# Substitutions in a minibinder against a Halomarina MoaD/ThiS family protein

The target is a MoaD/ThiS family protein from Halomarina.

Target sequence: MSTRVGGMDAGATTTETTVGVGIELTGLSLVRAGVSRAQMALPEGATVVDAVDRLADKHGDPVRPALLSGSRLRQDTVALRRTREGWERVPGSEELAHGDRIRFQVSN

Starting binder: LHFLLNLPDDVLLRVILRGADYIQRMNPWEGEEEEGNWEGAEEEYVYQNSPLMRILIRLYYYYERRRRA

The two are predicted to dock like this:
């Protein structure tokens, strides 16, 4: 019996097609959007803005205007990615990796 | 009740942010650092429709309207 070549080893299992990310809204971003936390699966190559779009698809109308201006983050809104050392600011165009944690907040 | 609407902009904003912080603490995220906990990217959304959240939304819109006037 070969565990490597079982009938279900179709090669599709060797490529990740989705990335799992955690989303947290704090402060005014939370108040604007009405959602505080989400865990979601996104297609490989998805960006921070794509995560917002998925959140909007699930939660409804307030999410997109709460976090976006057109195809970019609102100018008063920052996205922070969790790192070993804390939080790093990332643009809305930043590509997400599996296991990323993103926090949205309003920058003063 | 009536007193919140008379607060200066910076104080009203602090009240709103304190309420948001309270709501955030009700949804603890940072206690889970286990490896492999992200299996299958199971989706979860924490929707906020509590009475407190509704009050904060009203205060926020009042704050925004007053600030822009």
């Amino acid at each position: 019996m070969s565990t490597r070549v079982g009938g279900m080893d179709a090669g599709a299992t060797t490529t990740e097609t989705t990335v799992g990310v955690g989303i947290e809204l704090t402060g005014l971003s939370l108040v604007r959007a009405g959602v505080s936390r989400a865990q979601m699966a996104l297609p490989e190559g998805a960006t921070v803005v794509d995560a917002v779009d998925r959140l909007a698809d699930k939660h409804g109308d307030p999410v997109r205007p709460a976090l976006l201006s057109g195809s970019r983050l609102r100018q008063d809104t920052v996205a922070l990615r969790r790192t070993r050392e804390g939080w790093e600011r990332v643009p809305g165009s930043e590509e997400l990796a599996h296991g990323d944690r993103i926090r949205f907040q309003v920058s003063n | 009740l009536h007193f919140l609407l008379n607060l200066p902009d910076d104080v009203l904003l602090r009240v709103i942010l304190r309420g948001a912080d309270y709501i955030q603490r009700m949804n603890p995220w940072e206690g889970e650092e286990e490896e492999g906990n992200w299996e299958g990217a199971e989706e979860e959304y924490v929707y906020q429709n509590s009475p407190l959240m509704r009050i904060l939304i009203r205060l926020y819109y009042y704050y925004e309207r007053r600030r822009r006037a």

Every structure and binding effect described here is predicted by computation rather than measured.

## L13E, I16H and L17F

What happens when three aliphatic residues in the binder's second helix change together?

Result: The variant is expected to be a far weaker binder. Originally, Leu13 rests against target Leu28, Ile16 against target Val31, and Leu17 against target Gly27 and Leu28. The variant cannot be placed reliably, so its contacts are unknown. This nonpolar patch plausibly suits charge, polarity or extra bulk poorly.

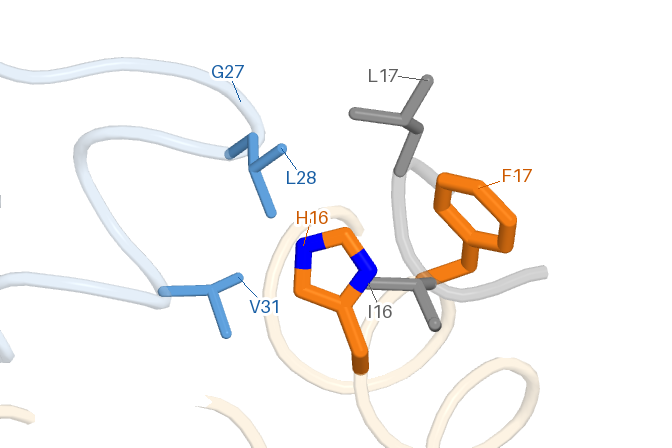
I16H and L17F near target Gly27, Leu28 and Val31, with old side chains gray, new ones orange and target residues blue. In every panel, a dashed line is a polar contact in that particular model; a bond that most other predictions lack is treated as absent in the text.

## I57R

How does arginine fare in the binder's third helix?

Result: I57R is predicted to stabilize the complex and becomes the running best. Isoleucine only grazes target Val31, whereas arginine lies against it and hydrogen-bonds to the backbone of target Val31 and Arg32. Its length probably lets it combine nonpolar contact with bonds to exposed carbonyls.

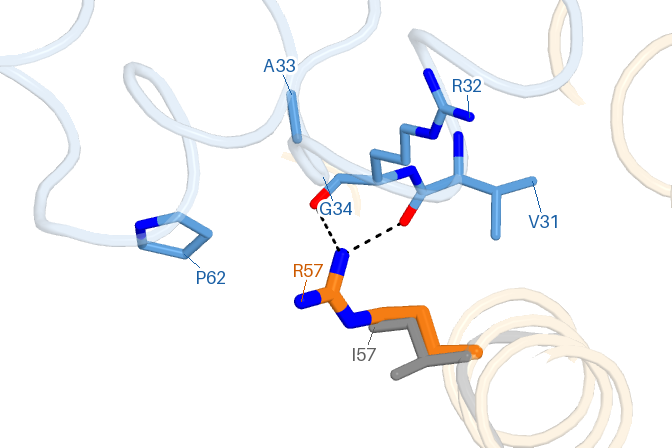
I57R beside target Val31, Arg32, Ala33 and Gly34.

## E42V, Y47F and L56F

What comes of more hydrophobic residues in a binder loop, the strand and the third helix?

Result: The variant is inferior by the score and is dropped. Phe47 keeps the tyrosine's contact with target Val35 and adds target Lys58 and His59. Binder positions 42 and 56 still just brush target Gln39 and Val31, respectively. The contacts do not explain the decline.

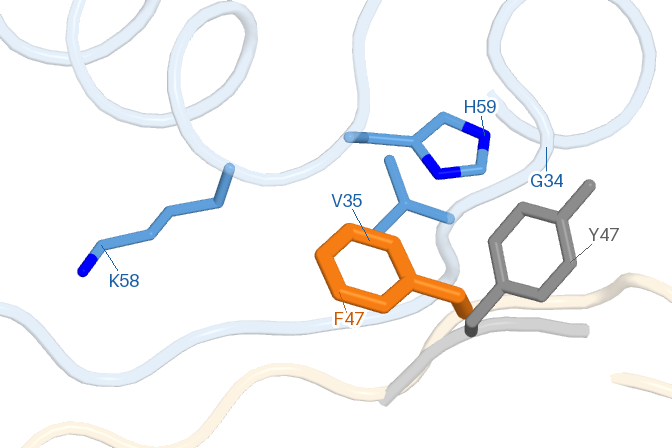
Y47F among target Gly34, Val35, Lys58 and His59.

## A41M

What does a longer side chain do in the loop preceding the binder's strand?

Result: Predicted binding is essentially unchanged, and the alanine stays. It has no consistent contact in the running best, and methionine only skims target Thr18 through Gly20, Ala41 and His98. Such glancing contacts apparently add little.

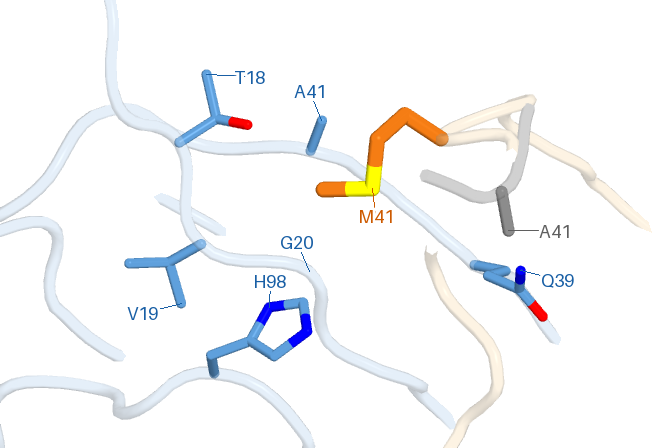
A41M near target Thr18, Val19, Gly20, Ala41 and His98.

## P28S, W29F and E39A

How does the binder's long loop respond to smaller side chains?

Result: The variant is level by the score and is not kept. Ser28 makes a backbone hydrogen bond to target Arg37, which proline only brushes. Phe29 covers much the same surface as tryptophan, trading target Arg101 for Glu24, and Ala39 reaches target His98. Binder Glu32 gains a salt bridge and binder Glu43 loses one, so gains and losses may cancel.

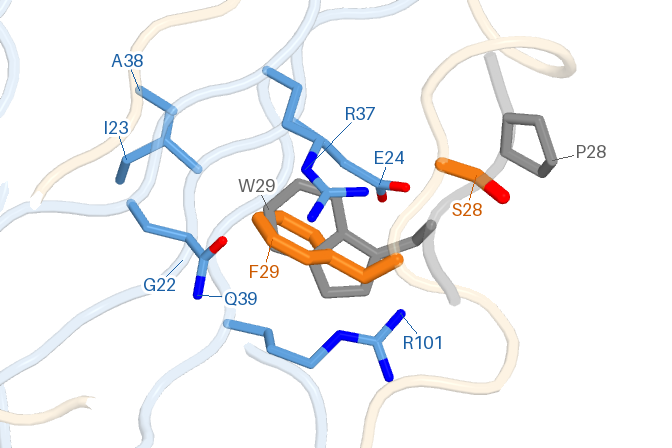
W29F and P28S around target Gly22, Ile23, Glu24, Arg37 and Arg101.

## E32K, Y45R and Y60M

What follows from reversing a loop charge and replacing two binder tyrosines?

Result: These substitutions are predicted to destabilize the complex and are discarded. Tyr45 nestles among target Ala38, Met40, Leu55, Lys58 and His59, but Arg45 finds no lasting contact. The pose shifts, and binder Glu43 loses its salt bridge to target Arg54.

Met60 keeps the tyrosine's nonpolar contacts without its hydrogen bond to target Arg32, and binder position 32 stays unengaged. Y45R is the likeliest cause, since it puts a positive charge into a partly hydrophobic site beside a lysine.

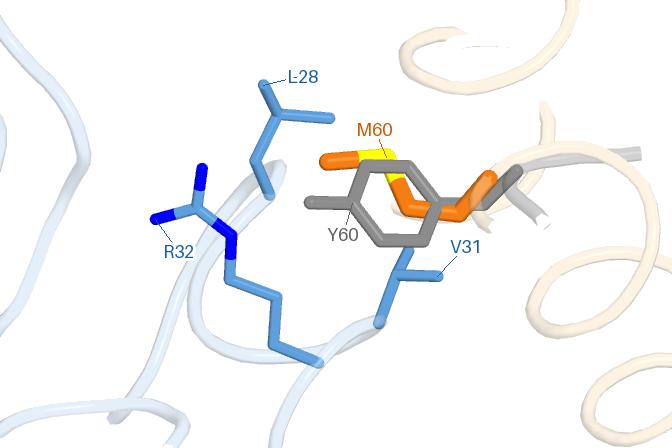
Y60M next to target Leu28, Val31 and Arg32.

## E39Y, E43V and E44H

What if three glutamates in and before the binder's strand lose their charge?

Result: The variant is expected to bind about as well, so the running best stands. Glu43's salt bridges to target Arg54 and Lys58 vanish and the pose shifts, with Val43 taking over the backbone pairing with target Gln39 from binder position 44. Binder Glu42 now pairs with target Arg54, His44 bonds to target His59, and Tyr39 to target His98. These new contacts may offset the losses, which include much of binder Tyr45's packing.

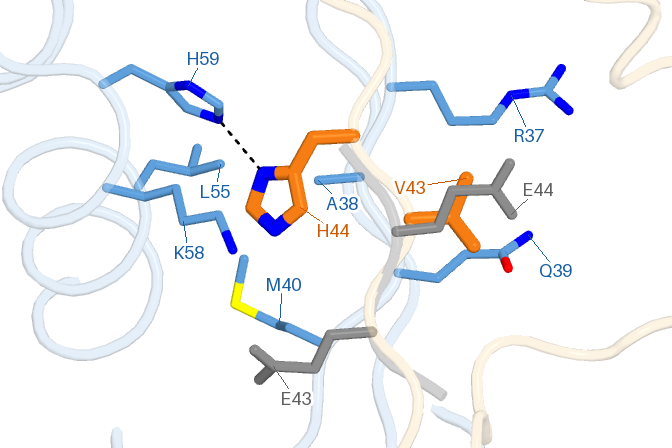
E44H and E43V near target Ala38, Gln39, Met40, Lys58 and His59.

## P28R and Q48V

How do a loop arginine and a valine just past the binder's strand perform?

Result: The pair is superior by the score and becomes the running best. Val48 keeps the backbone pairing with target Gly34 and the contact with target Ser36, but gives up glutamine's hydrogen bond to that serine. Arg28, like proline, hardly meets target Arg37, while binder Asn27 gains contact with target Ser36. Valine's preference for an extended backbone may help, though neither substitution is tested alone.

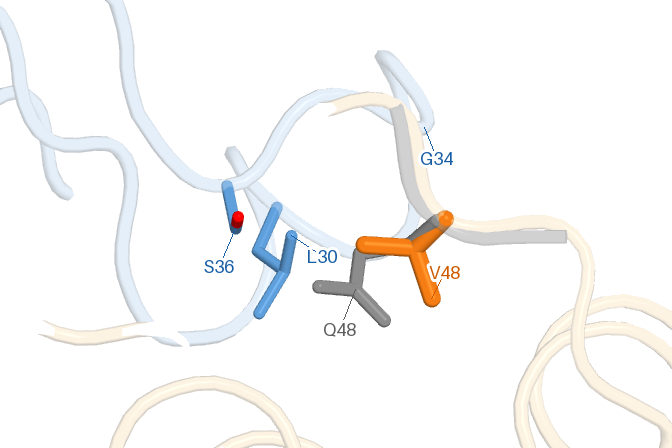
Q48V beside target Leu30, Gly34 and Ser36.

## E39Q, E44Q and V46Y

What do two amides and an aromatic ring do in and near the binder's strand?

Result: No real change in stability is predicted, and the variant is set aside. Gln44 loses the glutamate's salt bridge to target Arg37 but still pairs with the backbone of target Gln39. Tyr46 reproduces valine's backbone bonds to target Ser36 and Arg37, and binder position 39 remains free. Main-chain pairing seems to matter more here than the side chains.

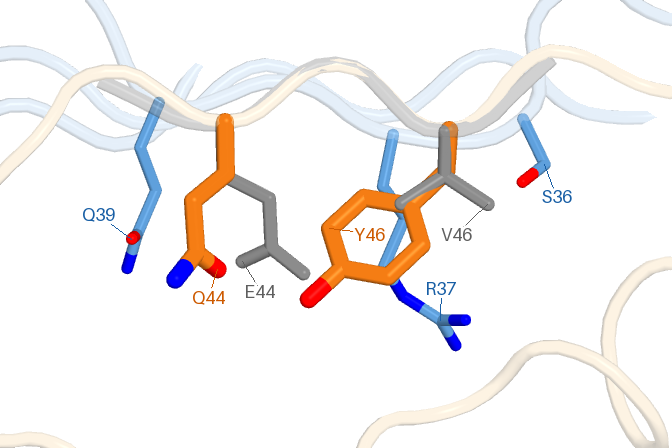
V46Y and E44Q along target Ser36, Arg37 and Gln39.

## W38Y and E44R

How does the binder take a smaller loop ring and a reversed strand charge?

Result: The score rates the two designs alike, and neither substitution is kept. Tyr38 retains target Val21 and Gln39 but loses tryptophan's contacts with target Gly20 and His98. Arg44 preserves the backbone pairing without the salt bridge. New hydrogen bonds from binder Gln24 may compensate.

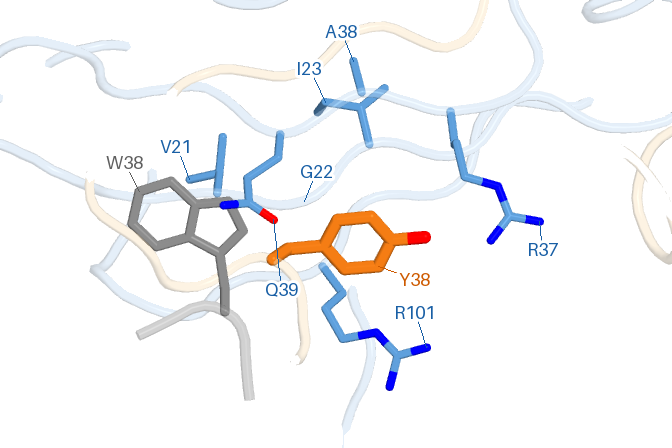
W38Y near target Val21, Gly22, Arg37 and Gln39.

## I23L and Y47L

What is the effect of leucine in the binder's second helix and strand?

Result: The variant is predicted to destabilize the complex severely and is dropped. Ile23 sits against target Leu30, which Leu23 scarcely reaches. Leu47 still touches target His59 but loses the tyrosine's contact with target Val35 and its hydrogen bond to the backbone of target Lys58. Either loss could matter, suggesting that hydrophobicity without the matching shape is not enough.

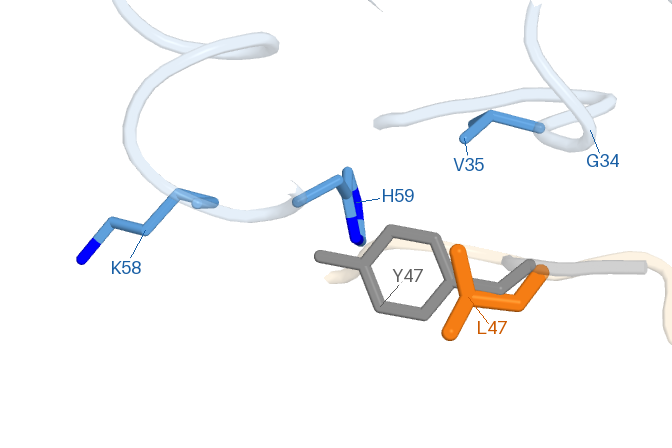
Y47L among target Gly34, Val35, Lys58 and His59.

## W38Y and R57I

What happens when the loop tyrosine accompanies a return to isoleucine at binder position 57?

Result: The variant is expected to be a weaker binder, so the running best holds. Ile57 cannot make arginine's hydrogen bond to the backbone of target Val31, and Tyr38 loses contact with target Gly20 and Val21. The earlier gain from I57R alone points to the reversal as the main cost.

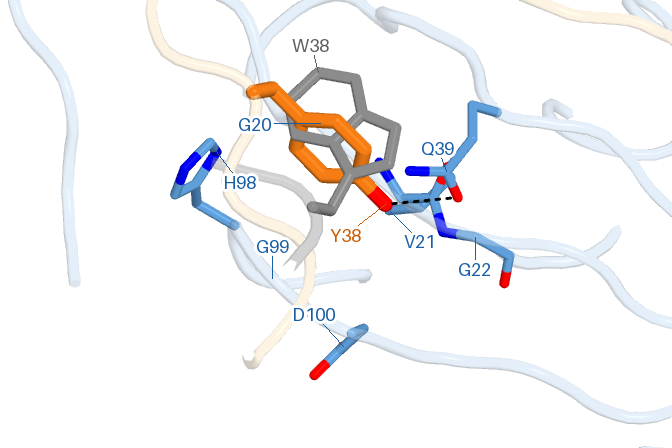
W38Y near target Gly20, Val21, Gln39 and His98, with the old binder laid onto the new pose.

## Q24F, A41G and E44R

How does a ring in the binder's second helix combine with a loop glycine and a strand arginine?

Result: This variant is expected to be a stronger binder and is the new running best. Gln24 hydrogen-bonds to target Glu24 and touches Thr26. Phe24 instead lies against both and target Arg37, to which its backbone also bonds. Arg44 trades the salt bridge for an extra hydrogen bond to target Gln39, and Gly41, like alanine, has no stable contact. The ring's broader coverage is a plausible contributor, but it is not isolated.

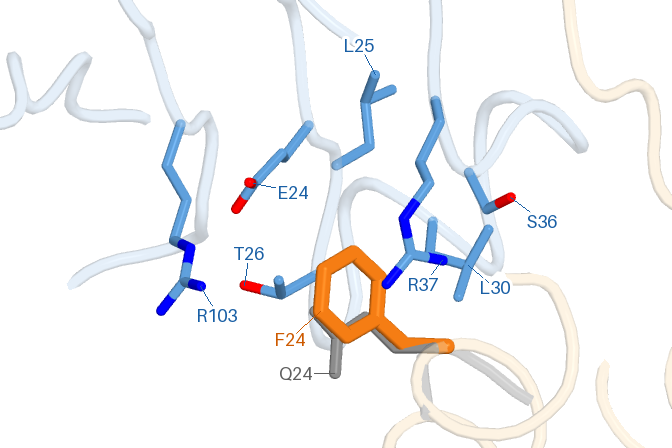
Q24F among target Glu24, Leu25, Thr26 and Arg37.

## W29F, E34P and Y60L

What do two changes in the binder's long loop and a leucine in its third helix bring?

Result: Together they are predicted to stabilize the complex, and all three are carried forward. Phe29 matches tryptophan's contacts with target Arg37, Ala38 and Gln39. Pro34 loses a backbone bond to target Arg101. Leu60 keeps target Leu28 and Val31 but releases Arg32, which now forms a salt bridge with binder Glu64. Binder Leu56 also settles against target Val31. A closer fit of this helix, or a stiffer loop, could explain the gain.

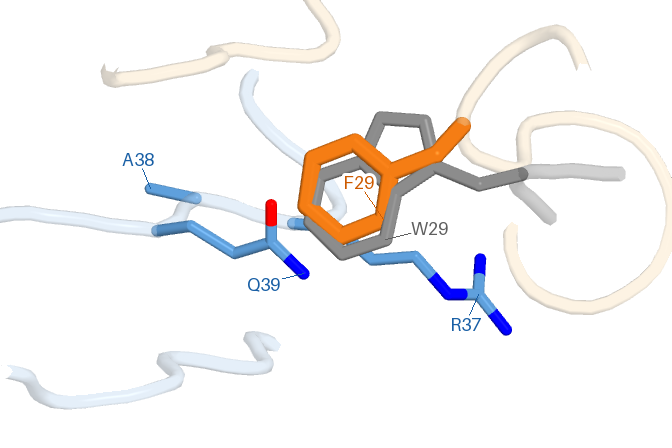
W29F beside target Arg37, Ala38 and Gln39.

## W38Y, E42P and M53H

How do two loop substitutions fare alongside a histidine in the binder's third helix?

Result: The variant is inferior by the score and is not adopted. Met53 touches both target Leu30 and Val31, while His53 bonds to the Val31 backbone but loses Leu30. Tyr38 retains only target Gly20, losing Val21, Gln39 and Met40, and binder position 42 stays out of contact. Shrinking nonpolar contact at either site could be responsible.

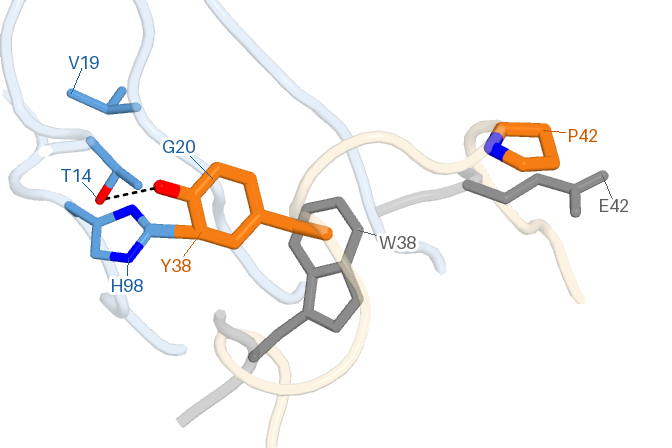
W38Y and E42P near target Val19, Gly20 and His98, with the old binder laid onto the new pose.

## I16K, R44N and L60F

What follows from changing the binder's strand and both of its contacting helices?

Result: A far weaker binder is expected, and the variant is discarded. No trustworthy pose emerges. In the running best, Ile16 lightly touches target Leu28 and Val31, Leu60 rests against both, and Arg44 bonds to target Gln39. Lysine beside that hydrophobic pair is a reasonable suspect, although Phe60 may also contribute.

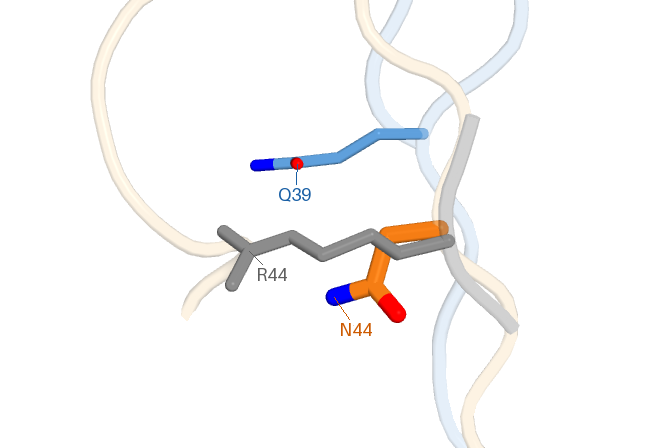
R44N beside target Gln39.

## W38Y and E42P

What do these two binder loop substitutions do with Met53 in place?

Result: Predicted stability is about the same, so the running best stays. Tyr38 covers target Gly20, Val21, Gln39 and Met40 as tryptophan does, lacking only the hydrogen bond to Gln39. Pro42 makes no lasting contact. This implicates M53H in the earlier decline, at least in combination with these two.

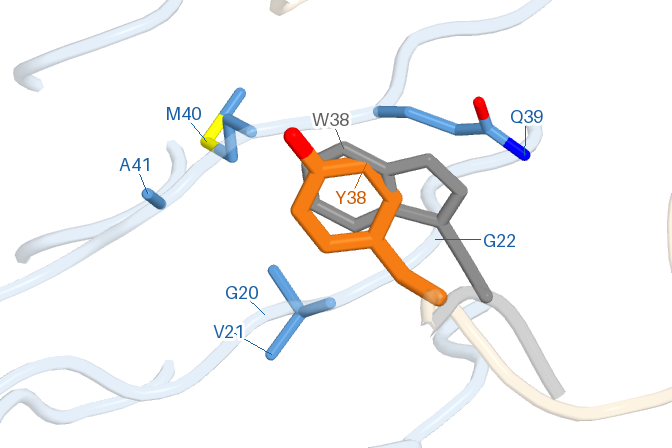
W38Y among target Gly20, Val21, Gln39 and Met40.

## W38Y, E39N and V48S

How does the loop tyrosine fare with small polar residues on either side of the binder's strand?

Result: The combination is predicted to destabilize the complex and is left behind. Tyr38 loses target Met40 and the bond to Gln39, and Asn39 loses a faint contact with target His98. Ser48 keeps the backbone pairing with target Gly34, but binder Asn27 no longer bonds to target Ser36. Since W38Y can be tolerated, suspicion falls on the others, especially V48S, as serine favors an extended backbone less than valine.

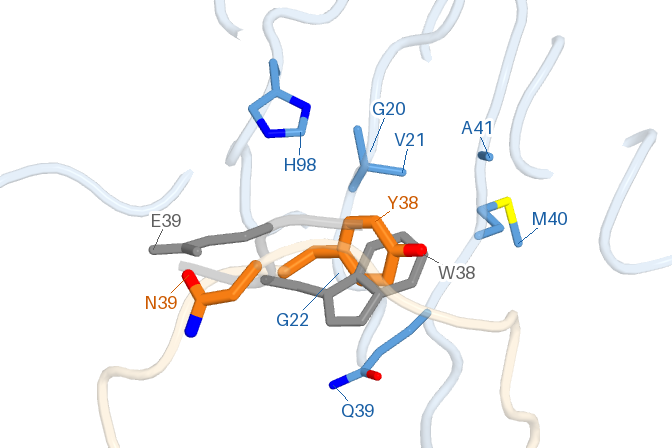
W38Y and E39N near target Gly20, Val21, Gln39 and His98.

## R44N

What does asparagine alone do at this position in the binder's strand?

Result: The variant is comparable by the score, and arginine is retained. Asn44 loses the extra hydrogen bond to target Gln39 but keeps the backbone pairing. The earlier steep decline therefore probably comes from I16K, L60F or both.

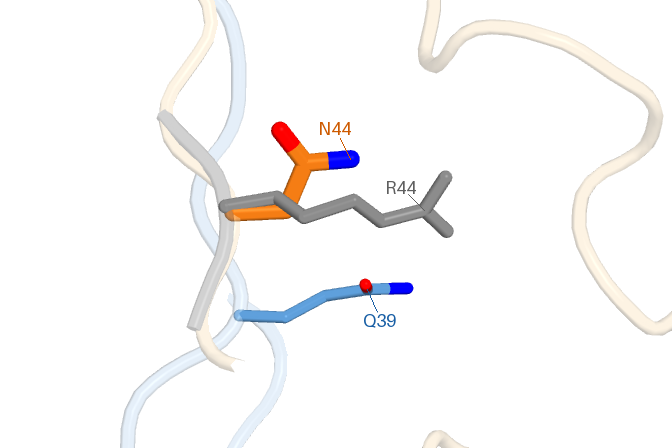
R44N next to target Gln39.

## What this target wants from a binder

The best design overall carries Q24F, P28R, W29F, E34P, A41G, E44R, Q48V, I57R and Y60L. It is expected to be a far stronger binder than the start, and its interface is modelled with confidence.

Final binder: LHFLLNLPDDVLLRVILRGADYIFRMNRFEGEEPEGNWEGGEERYVYVNSPLMRILRRLLYYYERRRRA

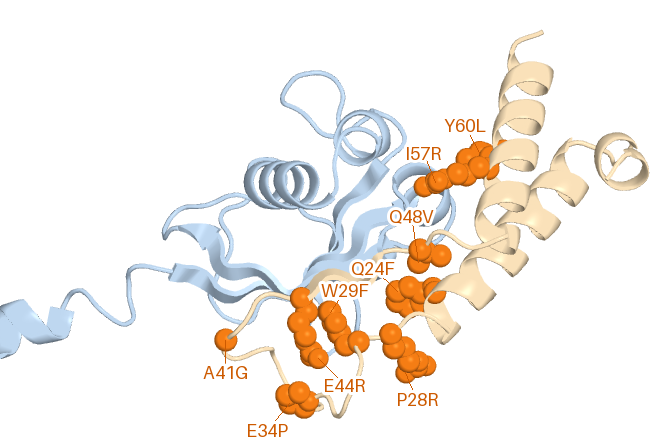
The final complex, with the target pale blue, the binder pale orange and side chains that differ from the start as orange spheres.

The predictions favor nonpolar cover for target Gly27, Leu28, Leu30 and Val31, supplied by binder Leu13, Leu17, Ala20, Ile23, Met53, Leu56 and Leu60. At the edge of that patch, they favor Arg57 reaching the target's backbone, the only gain traced to a single substitution. Binder Glu64 pairs with target Arg32 nearby.

They also favor a binder strand paired with the target's backbone from Gly34 to Gln39, through binder positions 44, 46 and 48. Side chains at 44 and 46 can vary, while valine appears to suit 48. Tyrosines at binder positions 45 and 47 reach toward the target helix bearing Leu55, Lys58 and His59. Binder Glu43 pairs with target Arg54 and Lys58, although a shifted pose can compensate for its loss.

Aromatic rings at binder positions 24, 29 and 38 cover the target's strands, with some freedom of ring size at 29 and 38. Binder positions 39, 41 and 42 appear to contribute little.

The predictions argue against charged or polar residues at binder positions 13, 16 and 53, against replacing Tyr45 or Tyr47, and against reshaping Ile23. These cautions all come from combined substitutions, so each is an inference.